Designing a Nanobody Against the Disulfide Bond Reductase DsbH

A binder for this site on DsbH, from Bacteroidota, has to satisfy two kinds of chemistry together. The target's loops carry the aromatic rings of Trp56, Phe88 and Phe117, which offer nonpolar surface. They also include the stretch from Pro113 to Val116, where small side chains leave polar backbone accessible, and a nearby helix adds the acidic Asp105 and Glu109. All structures and binding outcomes here are computed predictions, not assay results.

Target sequence: MKWIVSCLLIFSVIAVKAQTSTPLDSSVWHSNYPAALEQAKETDKPLLMVFSGSDWCKPCIMLREQILVKPEFSDWARAHVVCVTLDFPSQKKNKLPQYQQQQNDSLAERFNPAGVFPLVVIIDKDENTLGTTGYKDITPVEYISELEKILNH

Starting nanobody: DVQLVESGGGSVQAGGSLRLSCAASGRTSDIQTMAWFRQAPGKEREFVVAIVRAIKSTSYADSVKGRFTISVDNAKDTVYLQMNSLKPEDTAVYYCAALLEANLLSTEYNYWGLGTQVTVSS

The predicted pose of the binder on its target:
């Protein structure tokens, strides 16, 4: 006499947790442009600036989640560039401090007059534009290869 | 799909004002840039102004700076063009355009309206 316990598979509702945004690596990314430019001069590195709309721009979110937060990008960036994030949120709850918004607006006038989002702008330590790129549906390693083409001309 | 319907065109004397509207309908949540273009008889279509709707950043053609103002009501998916100090050379068919990307300087747009006539007499 052995009773097979019919495991009624309780349909566990697997709560697929909505994946929260992974923060940008604070050891790589500046939000203060003067400090980033000073670091670029001290280390003799170019700046990589990203113009982003974190709460409205779908390809900006894809660039961040698929490339900018990945270890391959962070390790490369730490060695080769000084990174600056320049956010332009549209929602009231995400409003930046005024000094940050004014900085970002001023930099967009200089380096993103076309209002393209996302836009990646690489500048040298003298603030000359070396090149630009955007979001591409490619791997982090492939994206780095394109950035290196801009850096090497 | 997206449809764009312009309104507010008409005739006005030089120095006058008009306000154009462009109502978007359909899949409007994907629209990031809205713009006005114009085409005078015998001329190519030319850029007038664009706006990135989410952040309301704008770019104006030099010929209209200080006289024309674009605005957006995102709740109504509608853009407006306030045209002041109108000149005879502003006479054209005005077209609304929508772009699925944020780009103030794009020359290629995904959707176009049928246009509204503006006539400025001297």

Residues are numbered sequentially along each chain, without an antibody numbering scheme. Initially, the binder's CDR1 and CDR2 loops gather around target Trp56, while CDR3 runs along target residues 114 to 117. Each round alters the binder and is compared with the incumbent, the best design so far.

1. If Ala102Phe is introduced, the predicted verdict for binding is severe impairment. In CDR3, Ala102 rests against target Trp56 and Phe117 and forms a backbone hydrogen bond with the latter. The variant has no reliable pose, which suggests that a ring cannot fit where the methyl group sits.

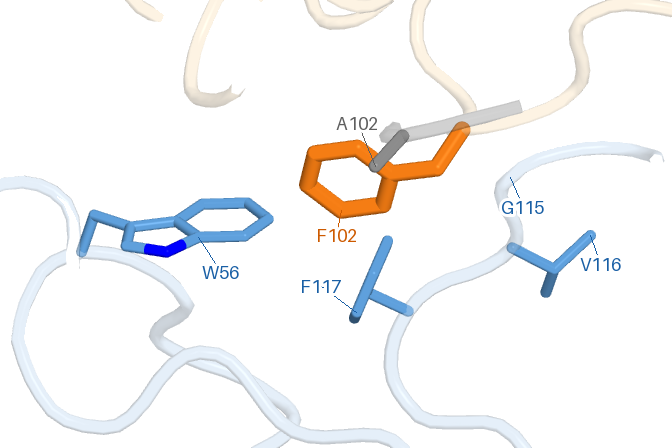
Ala102Phe near target Trp56 and Phe117, with the old side chain gray, the new one orange and target residues blue. Here and below, any dashes link polar atoms that lie close in one sampled model; some don't hold up in repeat predictions, and the text doesn't count them.

2. The Ala102Phe/Asn103Ser variant is predicted to bind much worse. Binder Asn103 normally touches target Val116, but again no dependable complex emerges. Shrinking this neighbor does not compensate for the phenylalanine, and the effect of serine alone remains unknown.

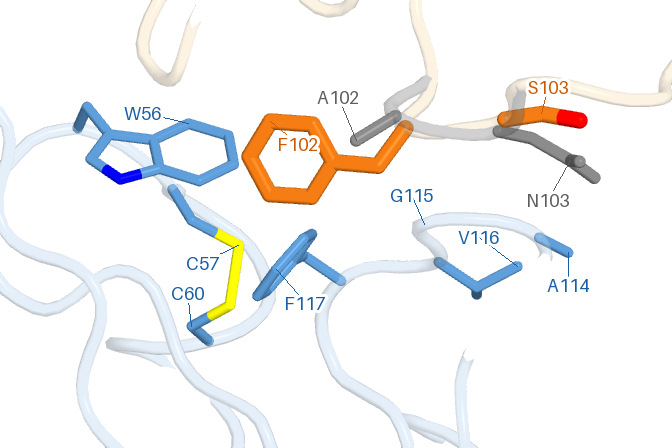
Ala102Phe/Asn103Ser laid onto the earlier pose, near target Trp56, Val116 and Phe117.

3. For the Leu104Ile variant, modelled binding deteriorates sharply. This CDR3 leucine lies against target Ala114 and Gly115, with a backbone hydrogen bond to Ala114. Its isomer cannot be placed with confidence, perhaps because isoleucine branches next to the main chain and hinders that close approach.

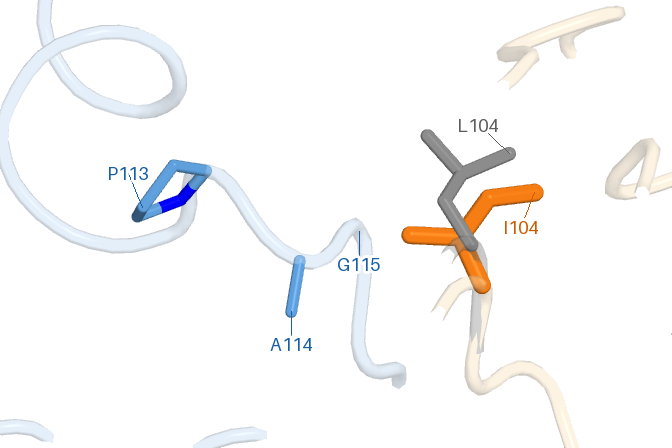
Leu104Ile beside target Pro113, Ala114 and Gly115.

4. Under Leu105Arg, predicted affinity goes up. At this CDR3 position leucine touches only target Ala114, whereas arginine also reaches Pro113. Its long, flexible chain may lie along the loop while the charged tip stays in water. This variant becomes the incumbent.

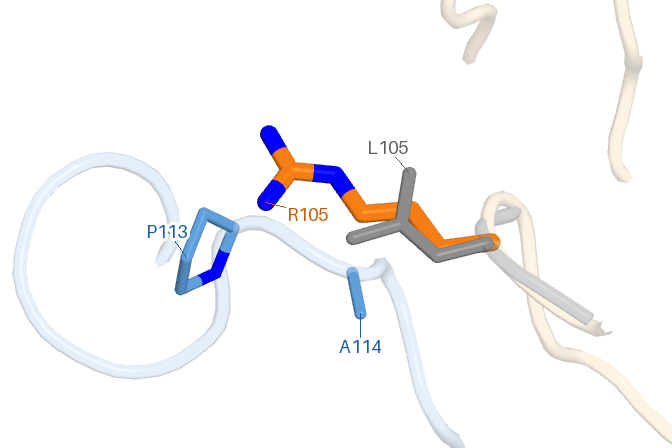
Leu105Arg beside target Pro113 and Ala114.

5. With Arg105Val, the computed verdict is impairment. Valine keeps the contact with target Ala114 but falls short of Pro113, and binder Ile55 loses its contact with target Phe88. A short, branched side chain seems a poor substitute, and arginine stays.

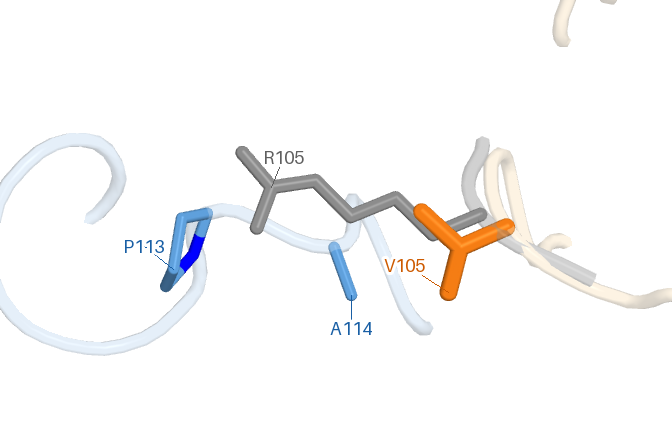
Arg105Val beside target Pro113 and Ala114.

6. The Ala102Met/Arg105Ile variant is expected to bind far worse, and it yields no trustworthy pose. Methionine may crowd target Trp56 and Phe117 despite its flexibility, while isoleucine gives up arginine's reach. This round alone cannot divide the loss between them.

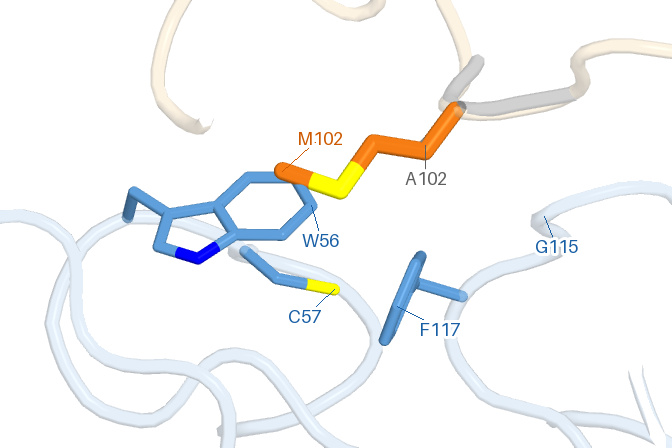
Ala102Met laid onto the earlier pose, near target Trp56, Cys57, Gly115 and Phe117.

7. For Leu104Phe, predicted binding deteriorates greatly. The ring keeps leucine's contacts with target Ala114 and Gly115, and binder Asn103 even gains a backbone hydrogen bond to Gly115. Binder Arg105 loses target Pro113, but that hardly explains so large a drop. Leucine is retained.

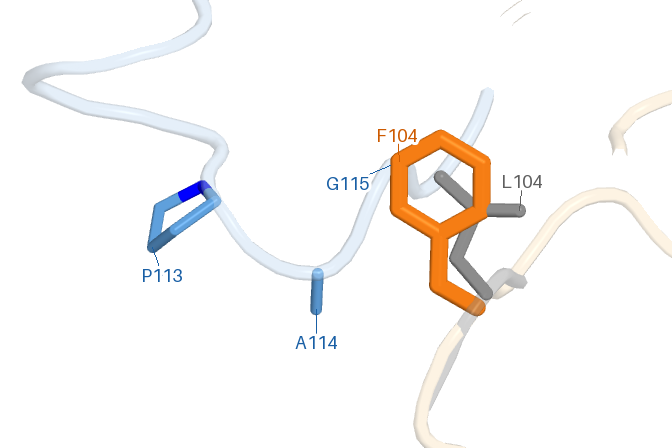
Leu104Phe beside target Pro113, Ala114 and Gly115.

8. Under Arg105Ile, modelled affinity goes down. Like valine, isoleucine touches target Ala114 without reaching Pro113. Binder Gln32 and Ile55 also lose their contacts with target Trp56 and Phe88, respectively. Because a pose survives here, the methionine is the likelier cause of its disappearance in round 6.

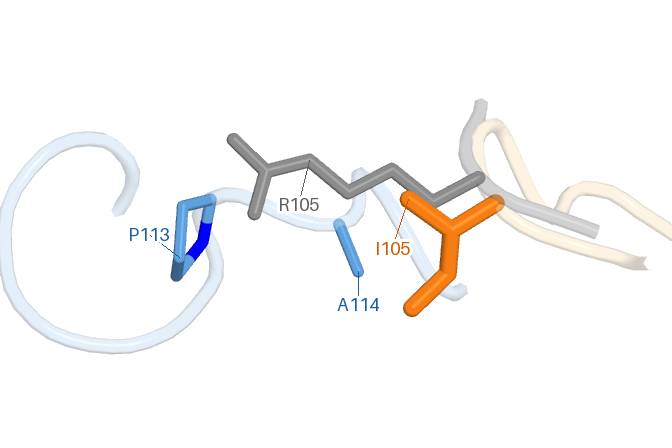
Arg105Ile beside target Pro113 and Ala114.

9. If Val52Lys is introduced, the prediction is a large impairment. Val52, in CDR2, presses against target Trp56, and the lysine variant finds no convincing placement. A plausible reason is the cost of burying a long, charged side chain in a snug nonpolar space.

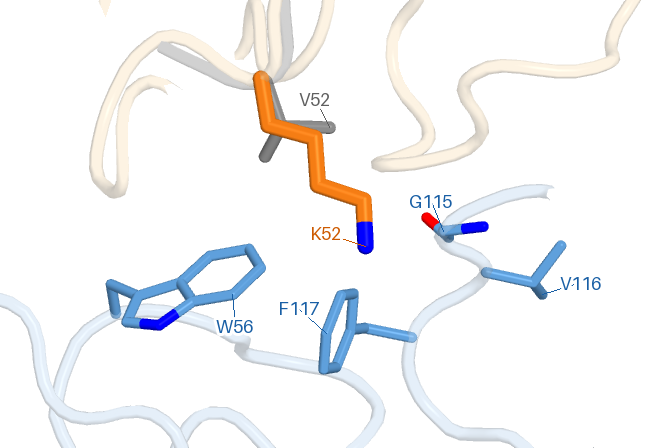
Val52Lys laid onto the earlier pose, near target Trp56 and Phe117.

10. The Val52Ile/Ser57Arg variant is predicted to bind far better. Isoleucine, one carbon larger than valine, keeps target Trp56 and adds Phe117. Also in CDR2, Ser57 has no consistent partner, but arginine lies against target Phe88 and forms a salt bridge with target Asp105. Fuller packing and charge pairing could both contribute, and neither is isolated. Both changes pass into the new incumbent.

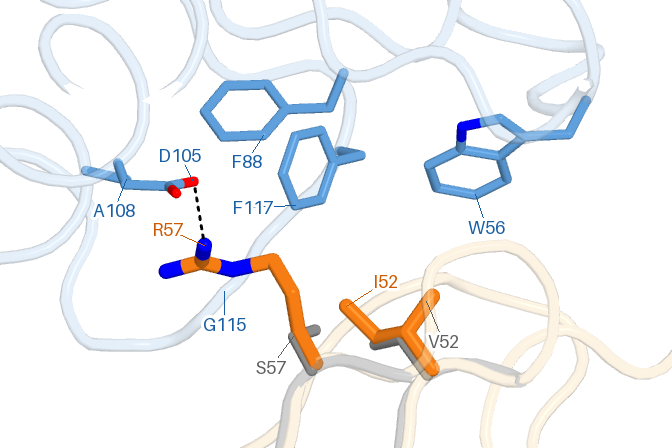
Val52Ile/Ser57Arg near target Trp56, Phe88, Asp105 and Phe117.

11. For Ala54Glu, computed binding deteriorates. The CDR2 glutamate preserves alanine's contact with target Trp56 and adds a hydrogen bond to Ser90, while binder Ile55 loses its hold on that serine. The new bond may not repay the cost of stripping water from a carboxylate, and alanine stays.

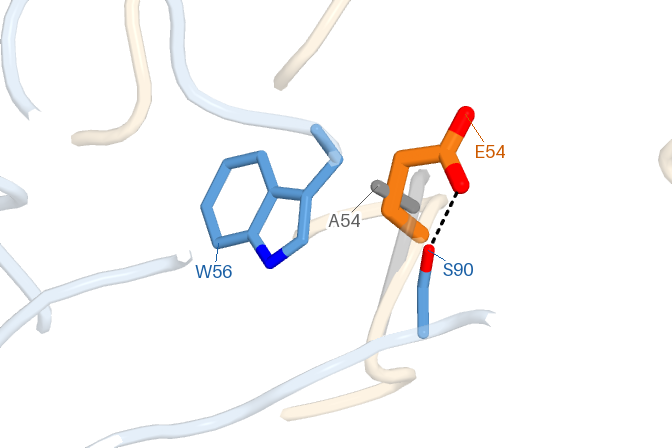
Ala54Glu near target Trp56 and Ser90.

12. Under Asn103Phe, expected affinity goes up. Asparagine touches only target Val116, while phenylalanine covers Ala114 as well, plausibly a better match for these nonpolar side chains. Binder Arg105 gains a backbone hydrogen bond to Ala114, although binder Arg57 leaves target Phe88. The variant becomes the incumbent.

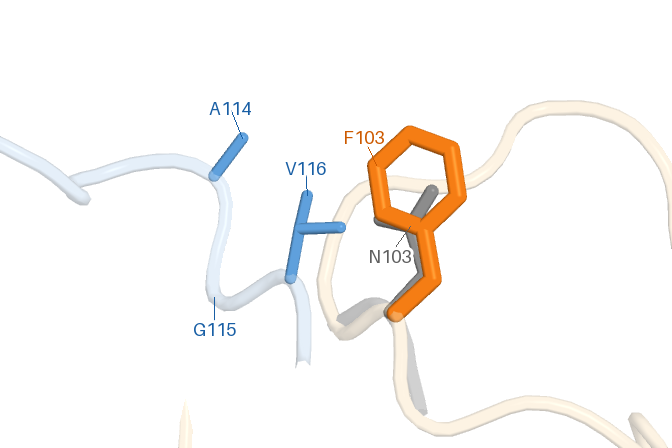
Asn103Phe beside target Ala114, Gly115 and Val116.

13. With Ile52Phe, the predicted verdict is severe impairment. The ring touches target Trp56 and Phe117, just as isoleucine does, but binder Arg57 loses the contact it has with Phe117 in the incumbent. The space apparently accommodates one carbon more than valine, yet is too tight for a ring.

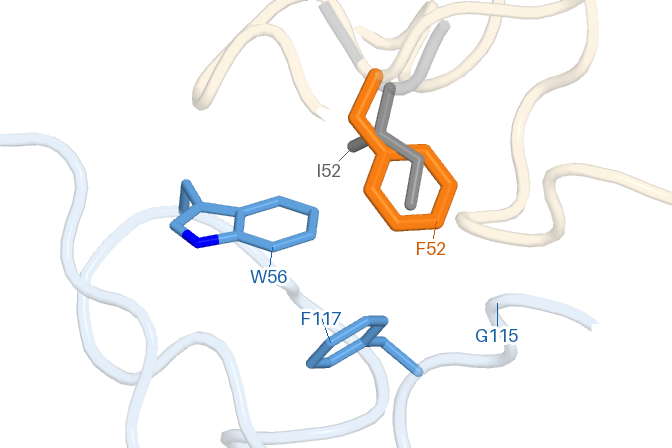
Ile52Phe near target Trp56, Gly115 and Phe117.

14. The Arg105Phe variant binds much worse in the model. Phenylalanine touches target Pro113 and Ala114 but lacks arginine's backbone hydrogen bond. Binder Ile52 and Leu104 gain packing on target Gly115 and Ala114, respectively. However, binder Arg57 loses both its salt bridge and its Phe117 contact, and binder Ala102 loses its hydrogen bond to Phe117. Reaching Pro113 is evidently insufficient, and the ring may shift the whole interface.

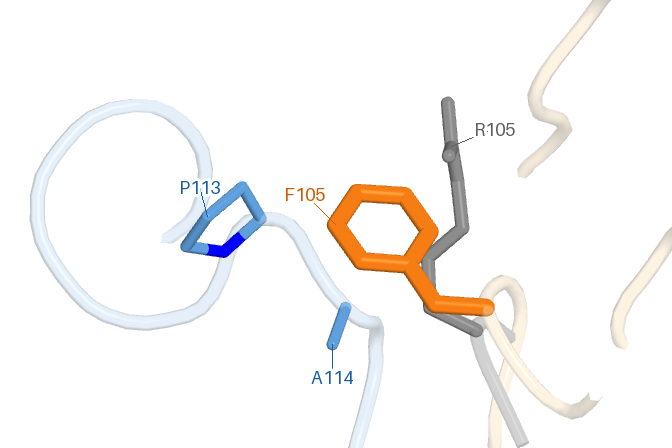
Arg105Phe beside target Pro113 and Ala114.

15. For Ile55Met, predicted binding deteriorates. Both side chains at this CDR2 position touch target Trp56 and Phe88, but methionine trades Ser90 for Phe117. The stiffer isoleucine may fit better or lose less freedom on binding, and it is kept.

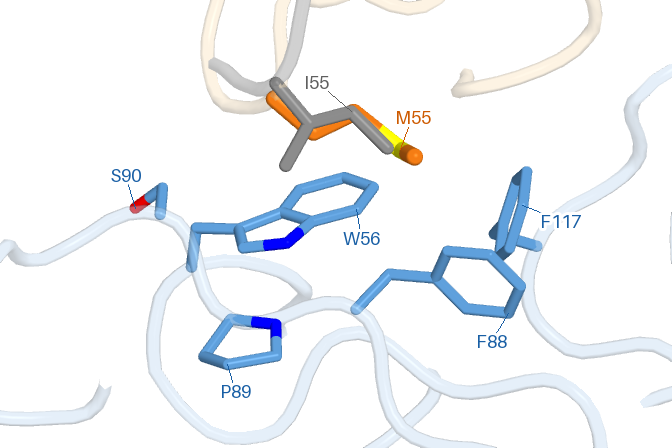
Ile55Met near target Trp56, Phe88, Ser90 and Phe117.

16. Under Arg105Asn, computed affinity goes down. Asparagine preserves both the packing and the backbone hydrogen bond at target Ala114, and binder Arg57 regains target Phe88. The contacts do not explain the loss, although arginine's length or charge may matter.

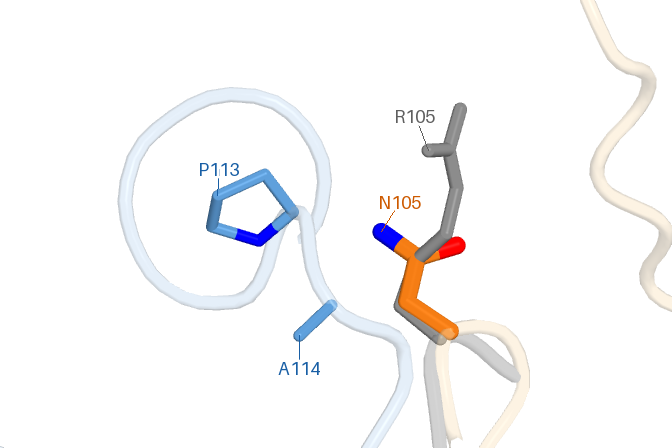
Arg105Asn beside target Pro113 and Ala114.

The best design overall is the incumbent from round 12. It carries Val52Ile/Ser57Arg/Asn103Phe/Leu105Arg, has a confidently modelled interface, and is predicted to bind far better than the starting nanobody.

Final nanobody: DVQLVESGGGSVQAGGSLRLSCAASGRTSDIQTMAWFRQAPGKEREFVVAIIRAIKRTSYADSVKGRFTISVDNAKDTVYLQMNSLKPEDTAVYYCAALLEAFLRSTEYNYWGLGTQVTVSS

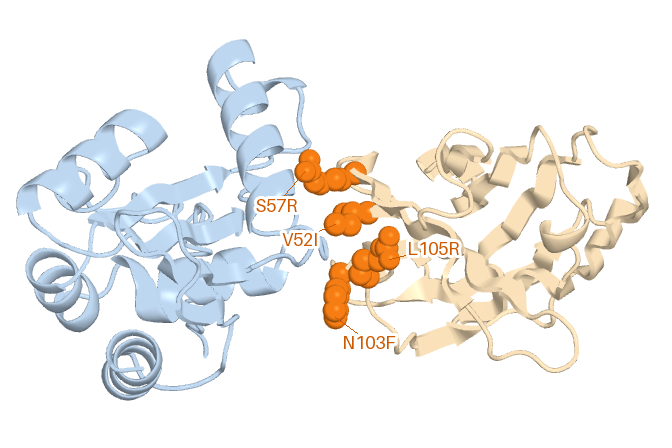
The whole final complex, with the target pale blue, the binder pale orange and side chains that differ from the start shown as orange spheres.

The predictions favor a close, nonpolar fit around target Trp56 and Phe117. The binder supplies it with alanine at 102 and 54 and isoleucine at 52 and 55, while its Gln32 also touches the tryptophan. Alongside this patch, the favored design has arginine at binder position 57, paired with target Asp105, although its benefit is seen only together with Ile52.

Along target residues 114 to 117, the predictions favor backbone hydrogen bonds from binder positions 102, 104 and 105. The preferred side chains are phenylalanine at 103, covering target Ala114 and Val116, leucine at 104, and the long, flexible arginine at 105.

In the binder, they argue against bulk at 102, lysine at 52, glutamate at 54, methionine at 55, isoleucine at 104, shorter side chains at 105, and a phenyl ring at 52, 104 or 105. An added contact appears to help only when the surrounding fit is largely preserved.